Side-chain replacements in a minibinder against an Algoriphagus DUF4440 protein

The target is a DUF4440 domain-containing protein from Algoriphagus.

Target sequence: MKKCLLIFAIIYCCNAPLFAQSKTELEGKMNELTQALLSENVEKLRALTSPQLSYGHSGGVIESQKAFLKIFEEKINDYETWDISEQEISYASEDLGIVRHLVNGSIWVDGELRKLNLGVMLVWVKEEGEWKLLARQAYRRP

Starting minibinder sequence: MKLSDAEIRREAERILNEEDKDPFDDAEDFNLLLYFVRNGEYANAAIILASYGASEETARRFIDRIKELLK

Predicted complex (target, then binder):
């Protein structure tokens, strides 16, 4: 009786995480990226991104990982909010994910709070068992 | 002598308004423009202006004006 209950509970727990895990992995990585952007945490940003990063801004500038990290080292963007909505995650393979979302954010410019309204596409790739941001492109929304 | 961020922003807005182009409504683009101008990365500054509809001639006028103001 007790052994049967334990086996049933183990099987039930194992099945439940399986359905959530595929979506949760990149959702978790997106949360980590958002927090690292808001905190301007260069070490976390380095860990989340590929050495092959291609980071495109809405103004058309494309940064390598080194250039991307330097913007944060120099404290160029002081984000106040970074609110993600309408996030869609699709997997092209076990090791390749595409994320699209909208950003309604705010940033300090000369003591004034200014708004950001972006659409974003991100490509995540698994490198040596870990998800890394490979590409990001933002575009301005009307 | 160092231009202020506000002086650089005003010049970019002035040139875009002269050509009836889209207003700067993304503060990240402004901050990046300021950074690239301060560091002499004028090709990147021109890319940002072009994303708001500036012609190559208008972007060059902006860069030439910034260089003159830095003298």
């Amino acid at each position: 009786m007790k052994k049967c209950l334990l086996i049933f509970a183990i099987i039930y727990c194992c099945n439940a995480p399986l359905f959530a895990q595929s979506k949760t992995e990149l959702e978790g990585k997106m949360n980590e990226l958002t927090q690292a952007l808001l905190s301007e945490n260069v070490e976390k940003l380095r860990a989340l991104t590929s050495p092959q990063l291609s980071y495109g801004h809405s103004g058309g500038v494309i940064e390598s990982q080194k250039a991307f990290l330097k913007i944060f080292e120099e404290k160029i963007n002081d984000y106040e909010t970074w609110d993600i909505s309408e996030q869609e995650i699709s997997y092209a393979s076990e090791d390749l994910g595409i994320v699209r979302h909208l950003v309604n954010g705010s940033i300090w410019v000369d003591g004034e709070l200014r708004k950001l309204n972006l659409g974003v596409m991100l490509v995540w790739v698994k490198e040596e068992g870990e998800w890394k941001l490979l590409a990001r492109q933002a575009y301005r929304r009307p | 002598m160092k231009l202020s961020d506000a002086e650089i922003r005003r010049e970019a807005e002035r040139i875009l308004n002269e050509e009836d182009k889209d207003p700067f409504d993304d503060a990240e683009d402004f901050n990046l423009l300021l950074y690239f101008v301060r560091n002499g990365e004028y090709a990147n500054a021109a890319i940002i202006l072009a994303s708001y509809g500036a012609s190559e001639e208008t972007a060059r006028r902006f860069i030439d004006r910034i260089k003159e103001l830095l003298k």

All structures here are computer models, and every effect on binding is a prediction rather than a measurement.

The N31V mutant is predicted to bind about as tightly as the starting design, which remains the parent sequence. Asn31, in binder helix 2, only grazes the target. The branched, nonpolar valine settles against target Ile76, Ile107 and Val109, and binder Ala27 gains a backbone hydrogen bond with target Lys115. These well-matched contacts bring no evident advantage.

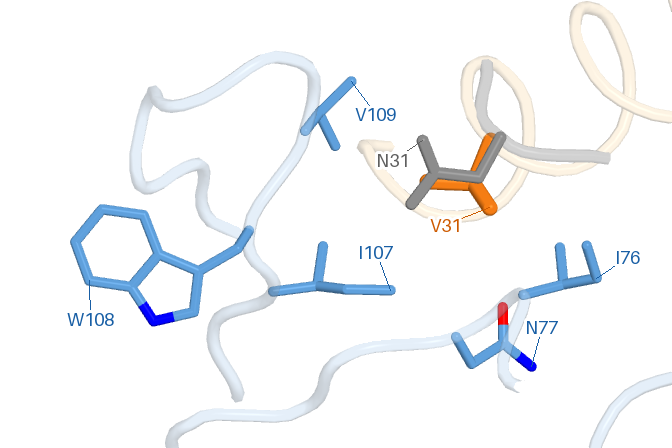
N31V beside target Ile76, Ile107 and Val109, with the old side chain in gray, the new one in orange and target residues in blue. Dashes in these pictures mark polar contacts in a single prediction; the text goes by what most predictions agree on, which may be fewer bonds.

D26W + L32Y also leaves predicted binding about level and is not kept. In helix 2, Tyr32 preserves the leucine's packing against target His57 and Ile71, reaches Ile76, and hydrogen bonds to His57 and Asn77. In the preceding loop, Trp26 gives up the aspartate's hydrogen bond to target Ser58 and its contact with Arg140. The two effects may cancel.

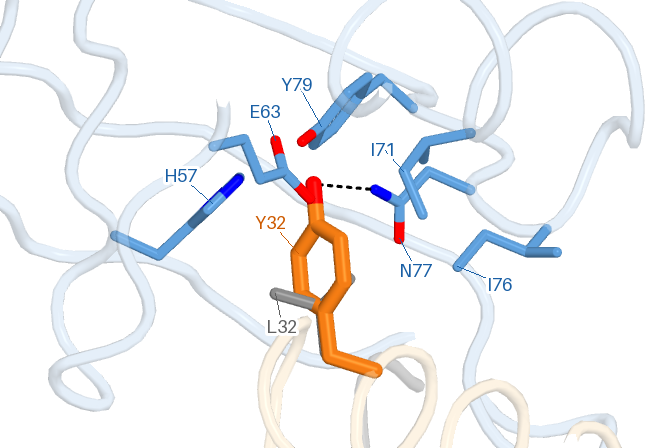
L32Y with target His57, Ile71, Ile76 and Asn77.

Y35K is a poorer predicted binder. Tyr35 of helix 2 lies against target Ile71, Glu74 and Ile76, whereas the lysine mutant cannot be placed reliably on the target. A flexible, charged chain is probably a poor substitute for an aromatic ring over the two isoleucines, even with a glutamate nearby.

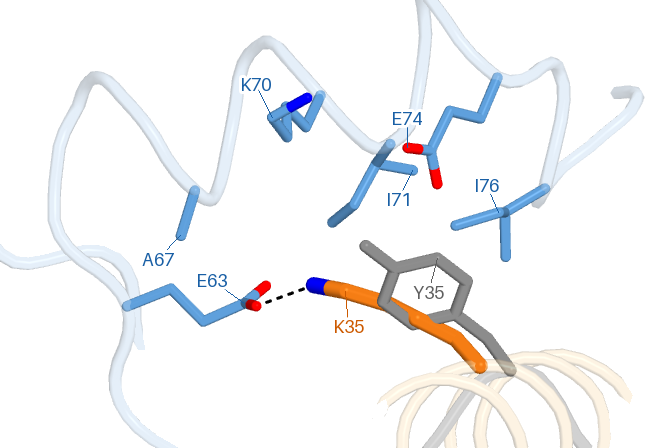
Y35K with target Ile71, Glu74 and Ile76.

E28R produces a large predicted loss. Glu28, in helix 2, hydrogen bonds to target His57 and Tyr79, and with arginine the model finds no dependable binding arrangement. The longer side chain and reversed charge likely fit badly where a carboxylate could accept hydrogen bonds.

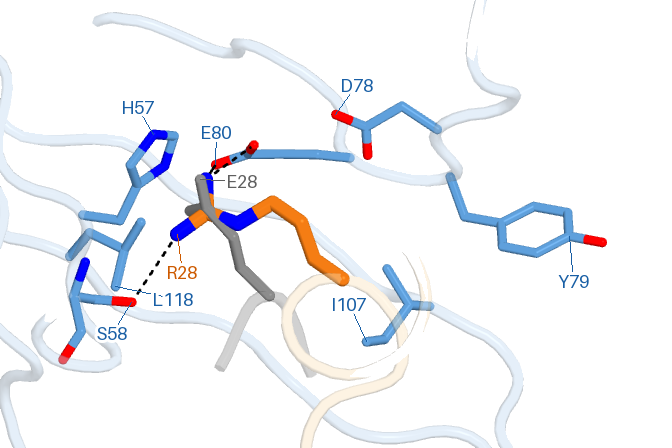
E28R with target His57, Tyr79 and Ile107.

E28G + I48V + Y52M is predicted to bind more weakly, and its position on the target is uncertain. Glycine removes the hydrogen-bonding side chain at 28 and tends to loosen helices. In helix 3, the other replacements alter Ile48, which rests on target Val61, and Tyr52, which rests on target Arg140. This mutant alone cannot apportion the loss.

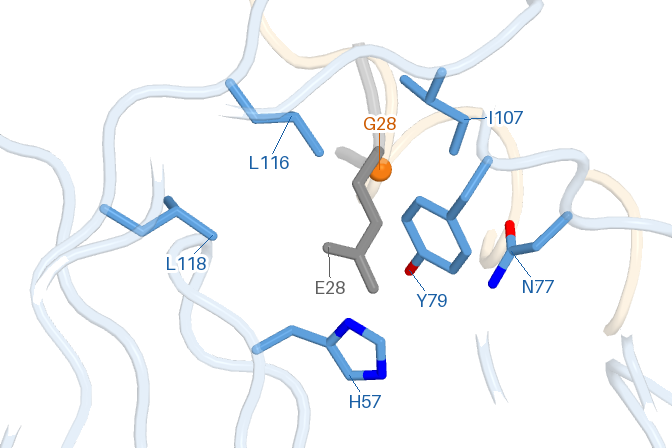
E28G with target His57, Tyr79 and Ile107.

I48V by itself is predicted to be neutral and is not adopted. The shorter valine hardly reaches target Val61, and binder Asn44 loses contact there too, while binder Asp26 gains a salt bridge with target Arg140. This tolerance suggests that the preceding loss owes more to E28G, Y52M or the combination.

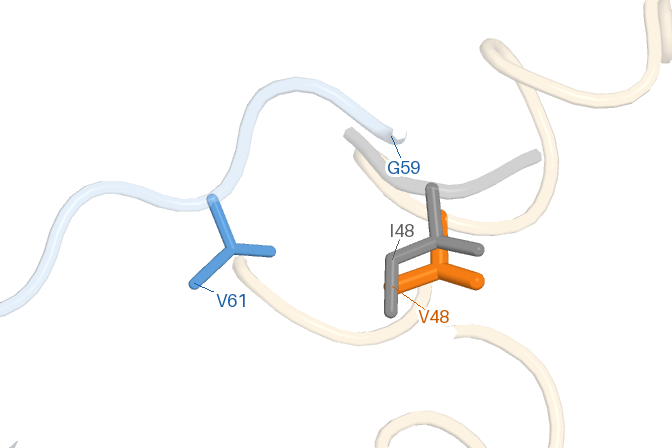
I48V with target Gly59 and Val61.

F30L is predicted to bind more tightly and becomes the parent sequence. Phe30, in helix 2, merely brushes target Arg114. Leucine instead packs against target Val109, and neighboring binder Asn31 now does so as well. The smaller aliphatic side chain appears to fit this nonpolar spot better than the ring.

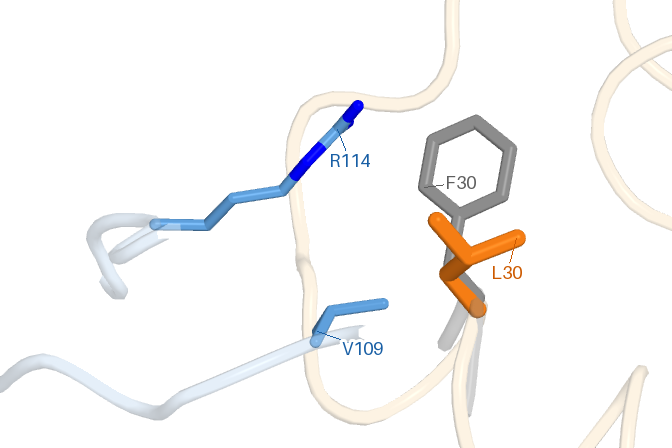
F30L with target Val109 and Arg114.

On this new parent sequence, E28Q is predicted to destabilize the complex. Glutamine keeps the glutamate's hydrogen bond to target Tyr79, adds one to His57, and packs against Tyr79 and Leu116, while binder Asn31 loses a hydrogen bond to target Asn77. The added contacts do not explain the loss; the missing negative charge may matter in this setting.

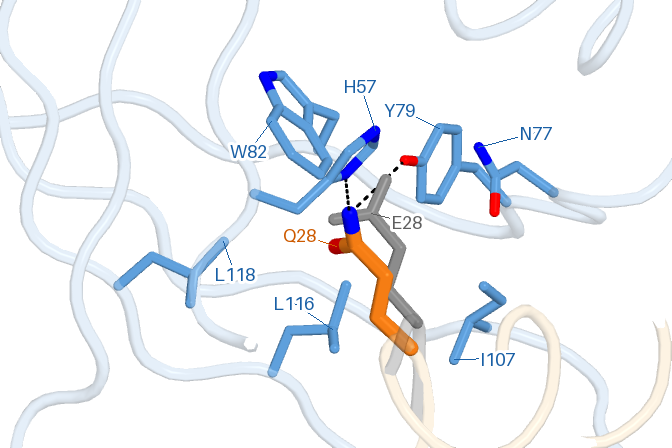
E28Q with target His57, Tyr79 and Leu116.

A6N + E13Q, both in helix 1, gives a predicted loss. Position 6 only skims target Asp110 as either alanine or asparagine. Glu13 forms a salt bridge with target Arg114, whereas neutral Gln13 has no lasting contact. Removing that charge pair is a plausible cause, although asparagine also suits a helix less well than alanine.

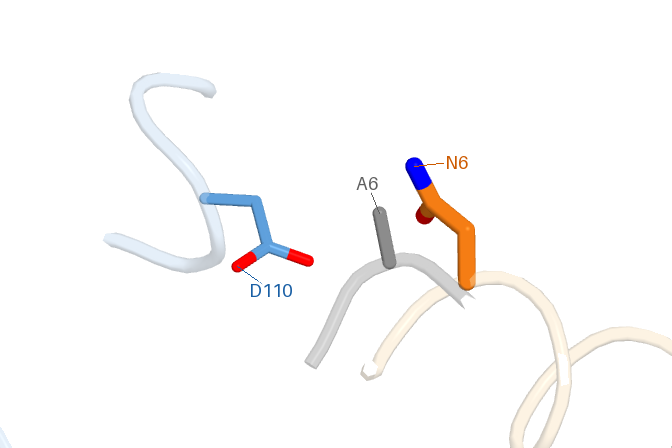
A6N with target Asp110.

R9K + A27K + N44E is predicted to bind far more weakly, and no reliable complex emerges. In the parent sequence, Arg9 in helix 1 forms a salt bridge with target Asp110, Ala27 in helix 2 sits against target Arg114, and Asn44 in helix 3 touches target Val61. Lys27 could crowd and repel the arginine, and Glu44 would put a charge beside a nonpolar residue, but no replacement is tested separately.

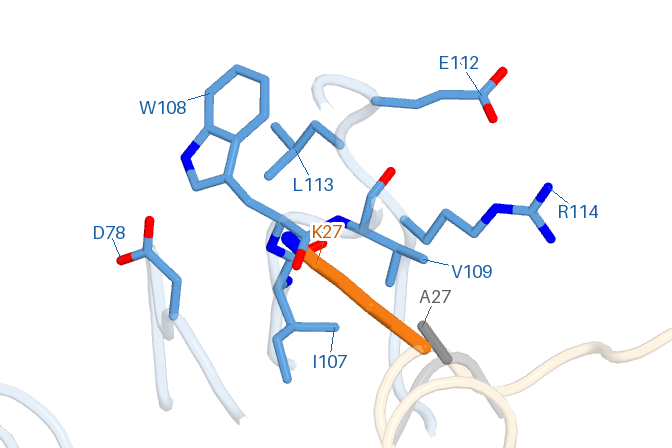
A27K, with the mutant overlaid on the parent sequence's pose, near target Val109, Glu112 and Arg114.

D5N + E18K is a better predicted binder, and both replacements enter the parent sequence. Asp5, in helix 1, has no steady contact, while Asn5 packs against target Asp110 and hydrogen bonds to it. An amide can donate such a bond and avoids repulsion between acids. Loop position 18 stays off the target, but new links appear elsewhere: a salt bridge from binder Asp22 to target Arg114 and a hydrogen bond from binder Tyr52 to target Arg140. Either replacement could contribute.

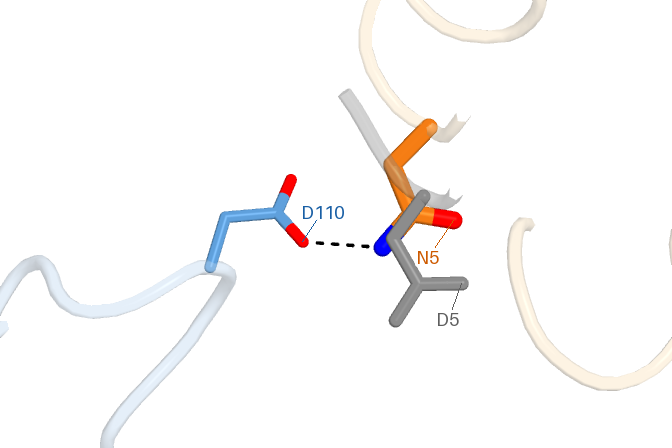
D5N with target Asp110.

F36M makes little difference to predicted binding, so the parent sequence stands. Phe36 in helix 2 packs against target Val61, which methionine scarcely meets. Binder Ile47 also loses Val61, and binder Arg9 loses its salt bridge to target Asp110. These contacts seem dispensable here.

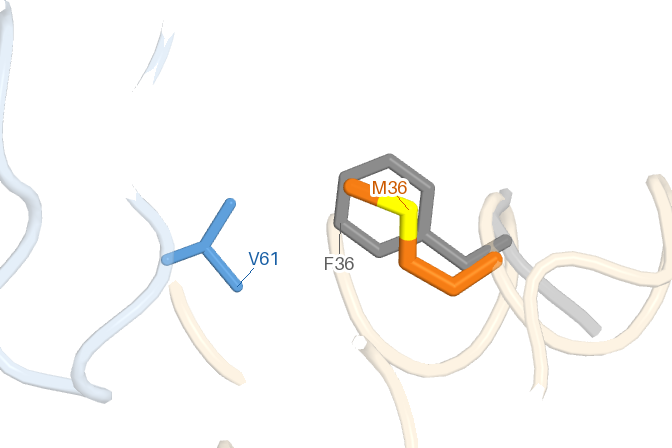
F36M with target Val61.

D22A + D25Y is predicted to destabilize the complex. Both positions lie in the loop before helix 2. Ala22 cannot make the aspartate's salt bridge with target Arg114, and Tyr25, like Asp25, only grazes target Lys115 and Arg140. The bridge between binder Arg9 and target Asp110 also disappears. Removing two acids beside this basic surface probably costs attraction, with the Asp22 bridge the more visible loss.

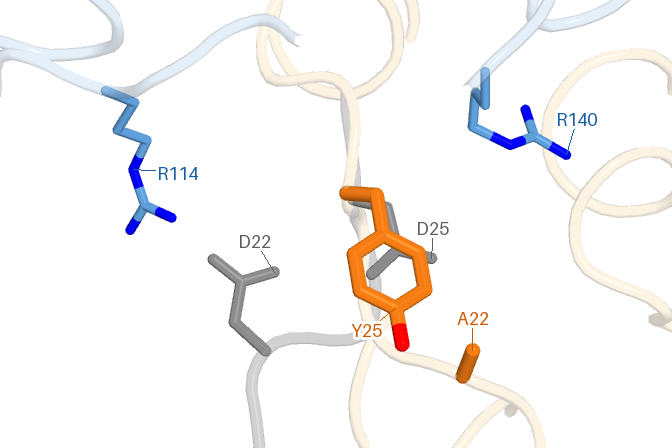
D22A + D25Y with target Arg114 and Arg140.

D25T + N31V + V37I yields a predicted gain and becomes the parent sequence. Val31 trades the asparagine's hydrogen bond to the backbone of target Ile76 for packing across Ile76 and Ile107, while keeping Val109. Thr25 remains at the fringe, and position 37 in helix 2 has no steady target contact. Binder Ala27 gains a backbone hydrogen bond with target Lys115, binder Arg9 switches from target Asp110 to Glu112, and binder Ser51 loses a hydrogen bond to target Arg140. N31V alone was neutral earlier, so the gain may depend on its companions or on the changed parent sequence.

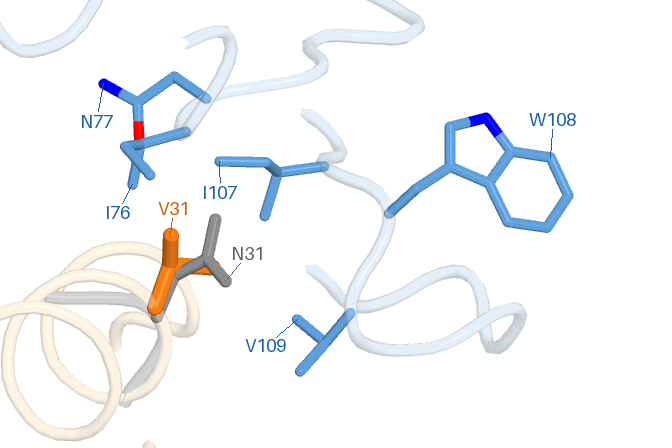
N31V with target Ile76, Ile107 and Val109.

N17K + E28Q is predicted to bind about as well as the parent sequence and is not carried forward. Loop position 17 makes no steady contact with either side chain. Gln28 retains the glutamate's hydrogen bonds to target Asn77 and Tyr79, but no longer packs against Asn77 or Ile107. Given the earlier loss with E28Q, the cost of removing this charge seems to depend on context.

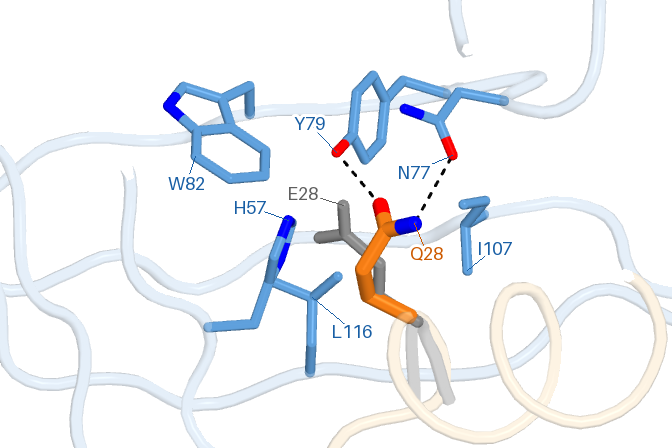
E28Q with target Asn77, Tyr79 and Ile107.

A59Q + L69K is a poorer predicted binder. Neither helix 4 position engages the target before or after replacement. Binder Leu32 nevertheless loses its packing against target Ile71, while binder Ser51 regains a hydrogen bond to target Arg140. The effect is presumably indirect, perhaps through polar side chains disturbing the binder's own packing.

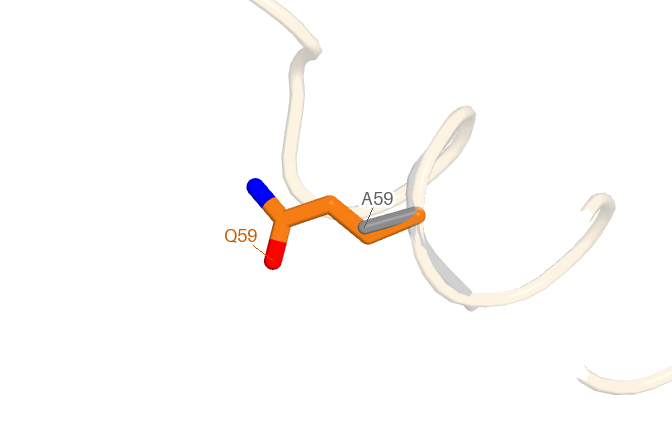
A59Q, with no target residue close enough to be drawn.

R9Y + E28Y is predicted to bind more weakly. Tyr9 rests against target Arg114 but forfeits the arginine's salt bridge with Glu112. Tyr28 packs against target His57, Asn77, Tyr79 and Ile107 and keeps the hydrogen bond to Asn77, but loses the one to Tyr79. Binder Val31 also leaves target Val109, and binder Tyr35 loses a hydrogen bond to target Glu74. Added aromatic surface apparently fails to repay these losses.

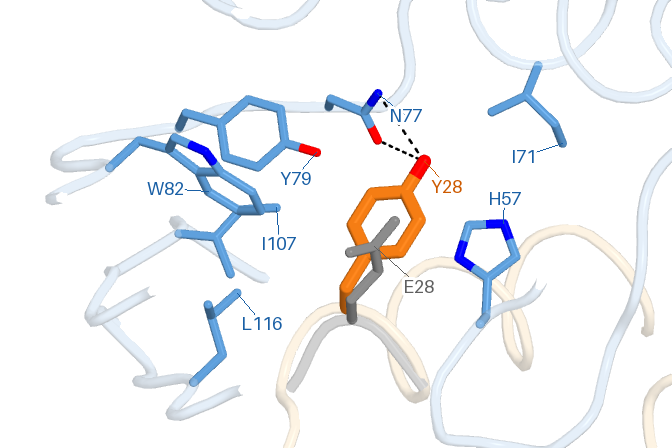
E28Y with target His57, Asn77, Tyr79 and Ile107.

P23E results in a predicted loss. Neither proline nor glutamate has a steady target contact at this loop position. However, binder Asp26 loses its packing against target Leu118, Glu28 its hydrogen bond to Asn77, and Leu32 its packing against Ile71, though binder Ser51 regains a bond to target Arg140. The rigid proline may hold the loop in a shape that positions helix 2.

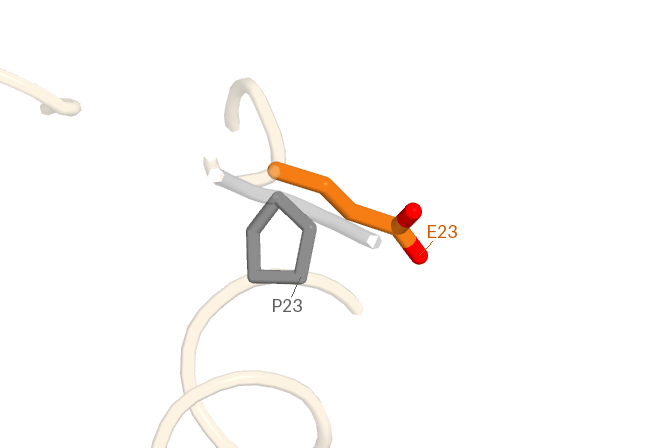
P23E, with no target residue close enough to be drawn.

The best design overall carries D5N + E18K + D25T + F30L + N31V + V37I. It is predicted to bind far more tightly than the starting design, and its interface is modeled with confidence.

Final minibinder sequence: MKLSNAEIRREAERILNKEDKDPFTDAEDLVLLLYFIRNGEYANAAIILASYGASEETARRFIDRIKELLK

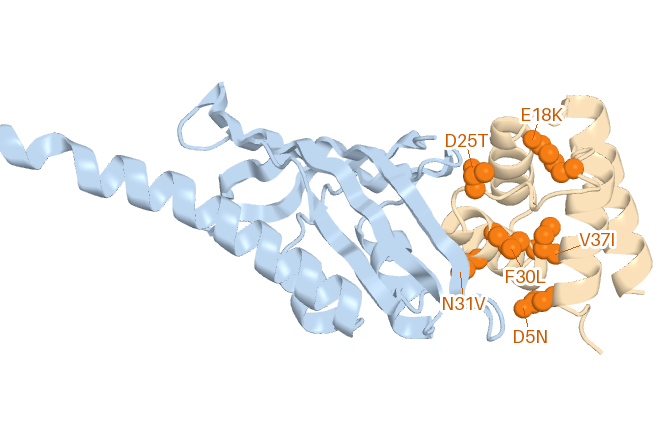
The final complex, with the target in pale blue, the binder in pale orange and side chains that differ from the start as orange spheres.

The predictions favor an interface carried by binder helix 2, with aliphatic Leu30 on target Val109, Val31 across Ile76, Ile107 and Val109, Leu32 against His57 and Ile71, and aromatic Tyr35 over Ile71, Glu74 and Ile76. Only F30L is shown to give a predicted gain on its own. Glutamate is the best-supported choice at 28, where it hydrogen bonds to target Asn77 and Tyr79, and small Ala27 fits against target Arg114. Binder Phe36, Asn44, Ile47 and Ile48 cover target Val61, with some latitude at 36 and 48, while binder Ser51 and Tyr52 meet target Arg140.

Around this center, the models favor complementary polar groups. Binder Asp22 pairs with target Arg114, and binder Asp26 and Asp29 hydrogen bond to target Ser58, with Asp29 also bridging to Arg140, although Asp29 is never varied. In helix 1, Asn5 and Arg9 suit target Asp110 and Glu112. The predictions argue against arginine at 28 and lysine at 35 and, less directly, against lysine at 27 or removing the acids at 13 and 22. They also favor retaining Pro23 and the nonpolar pair Ala59 and Leu69, even though these binder residues make no steady contact with the target.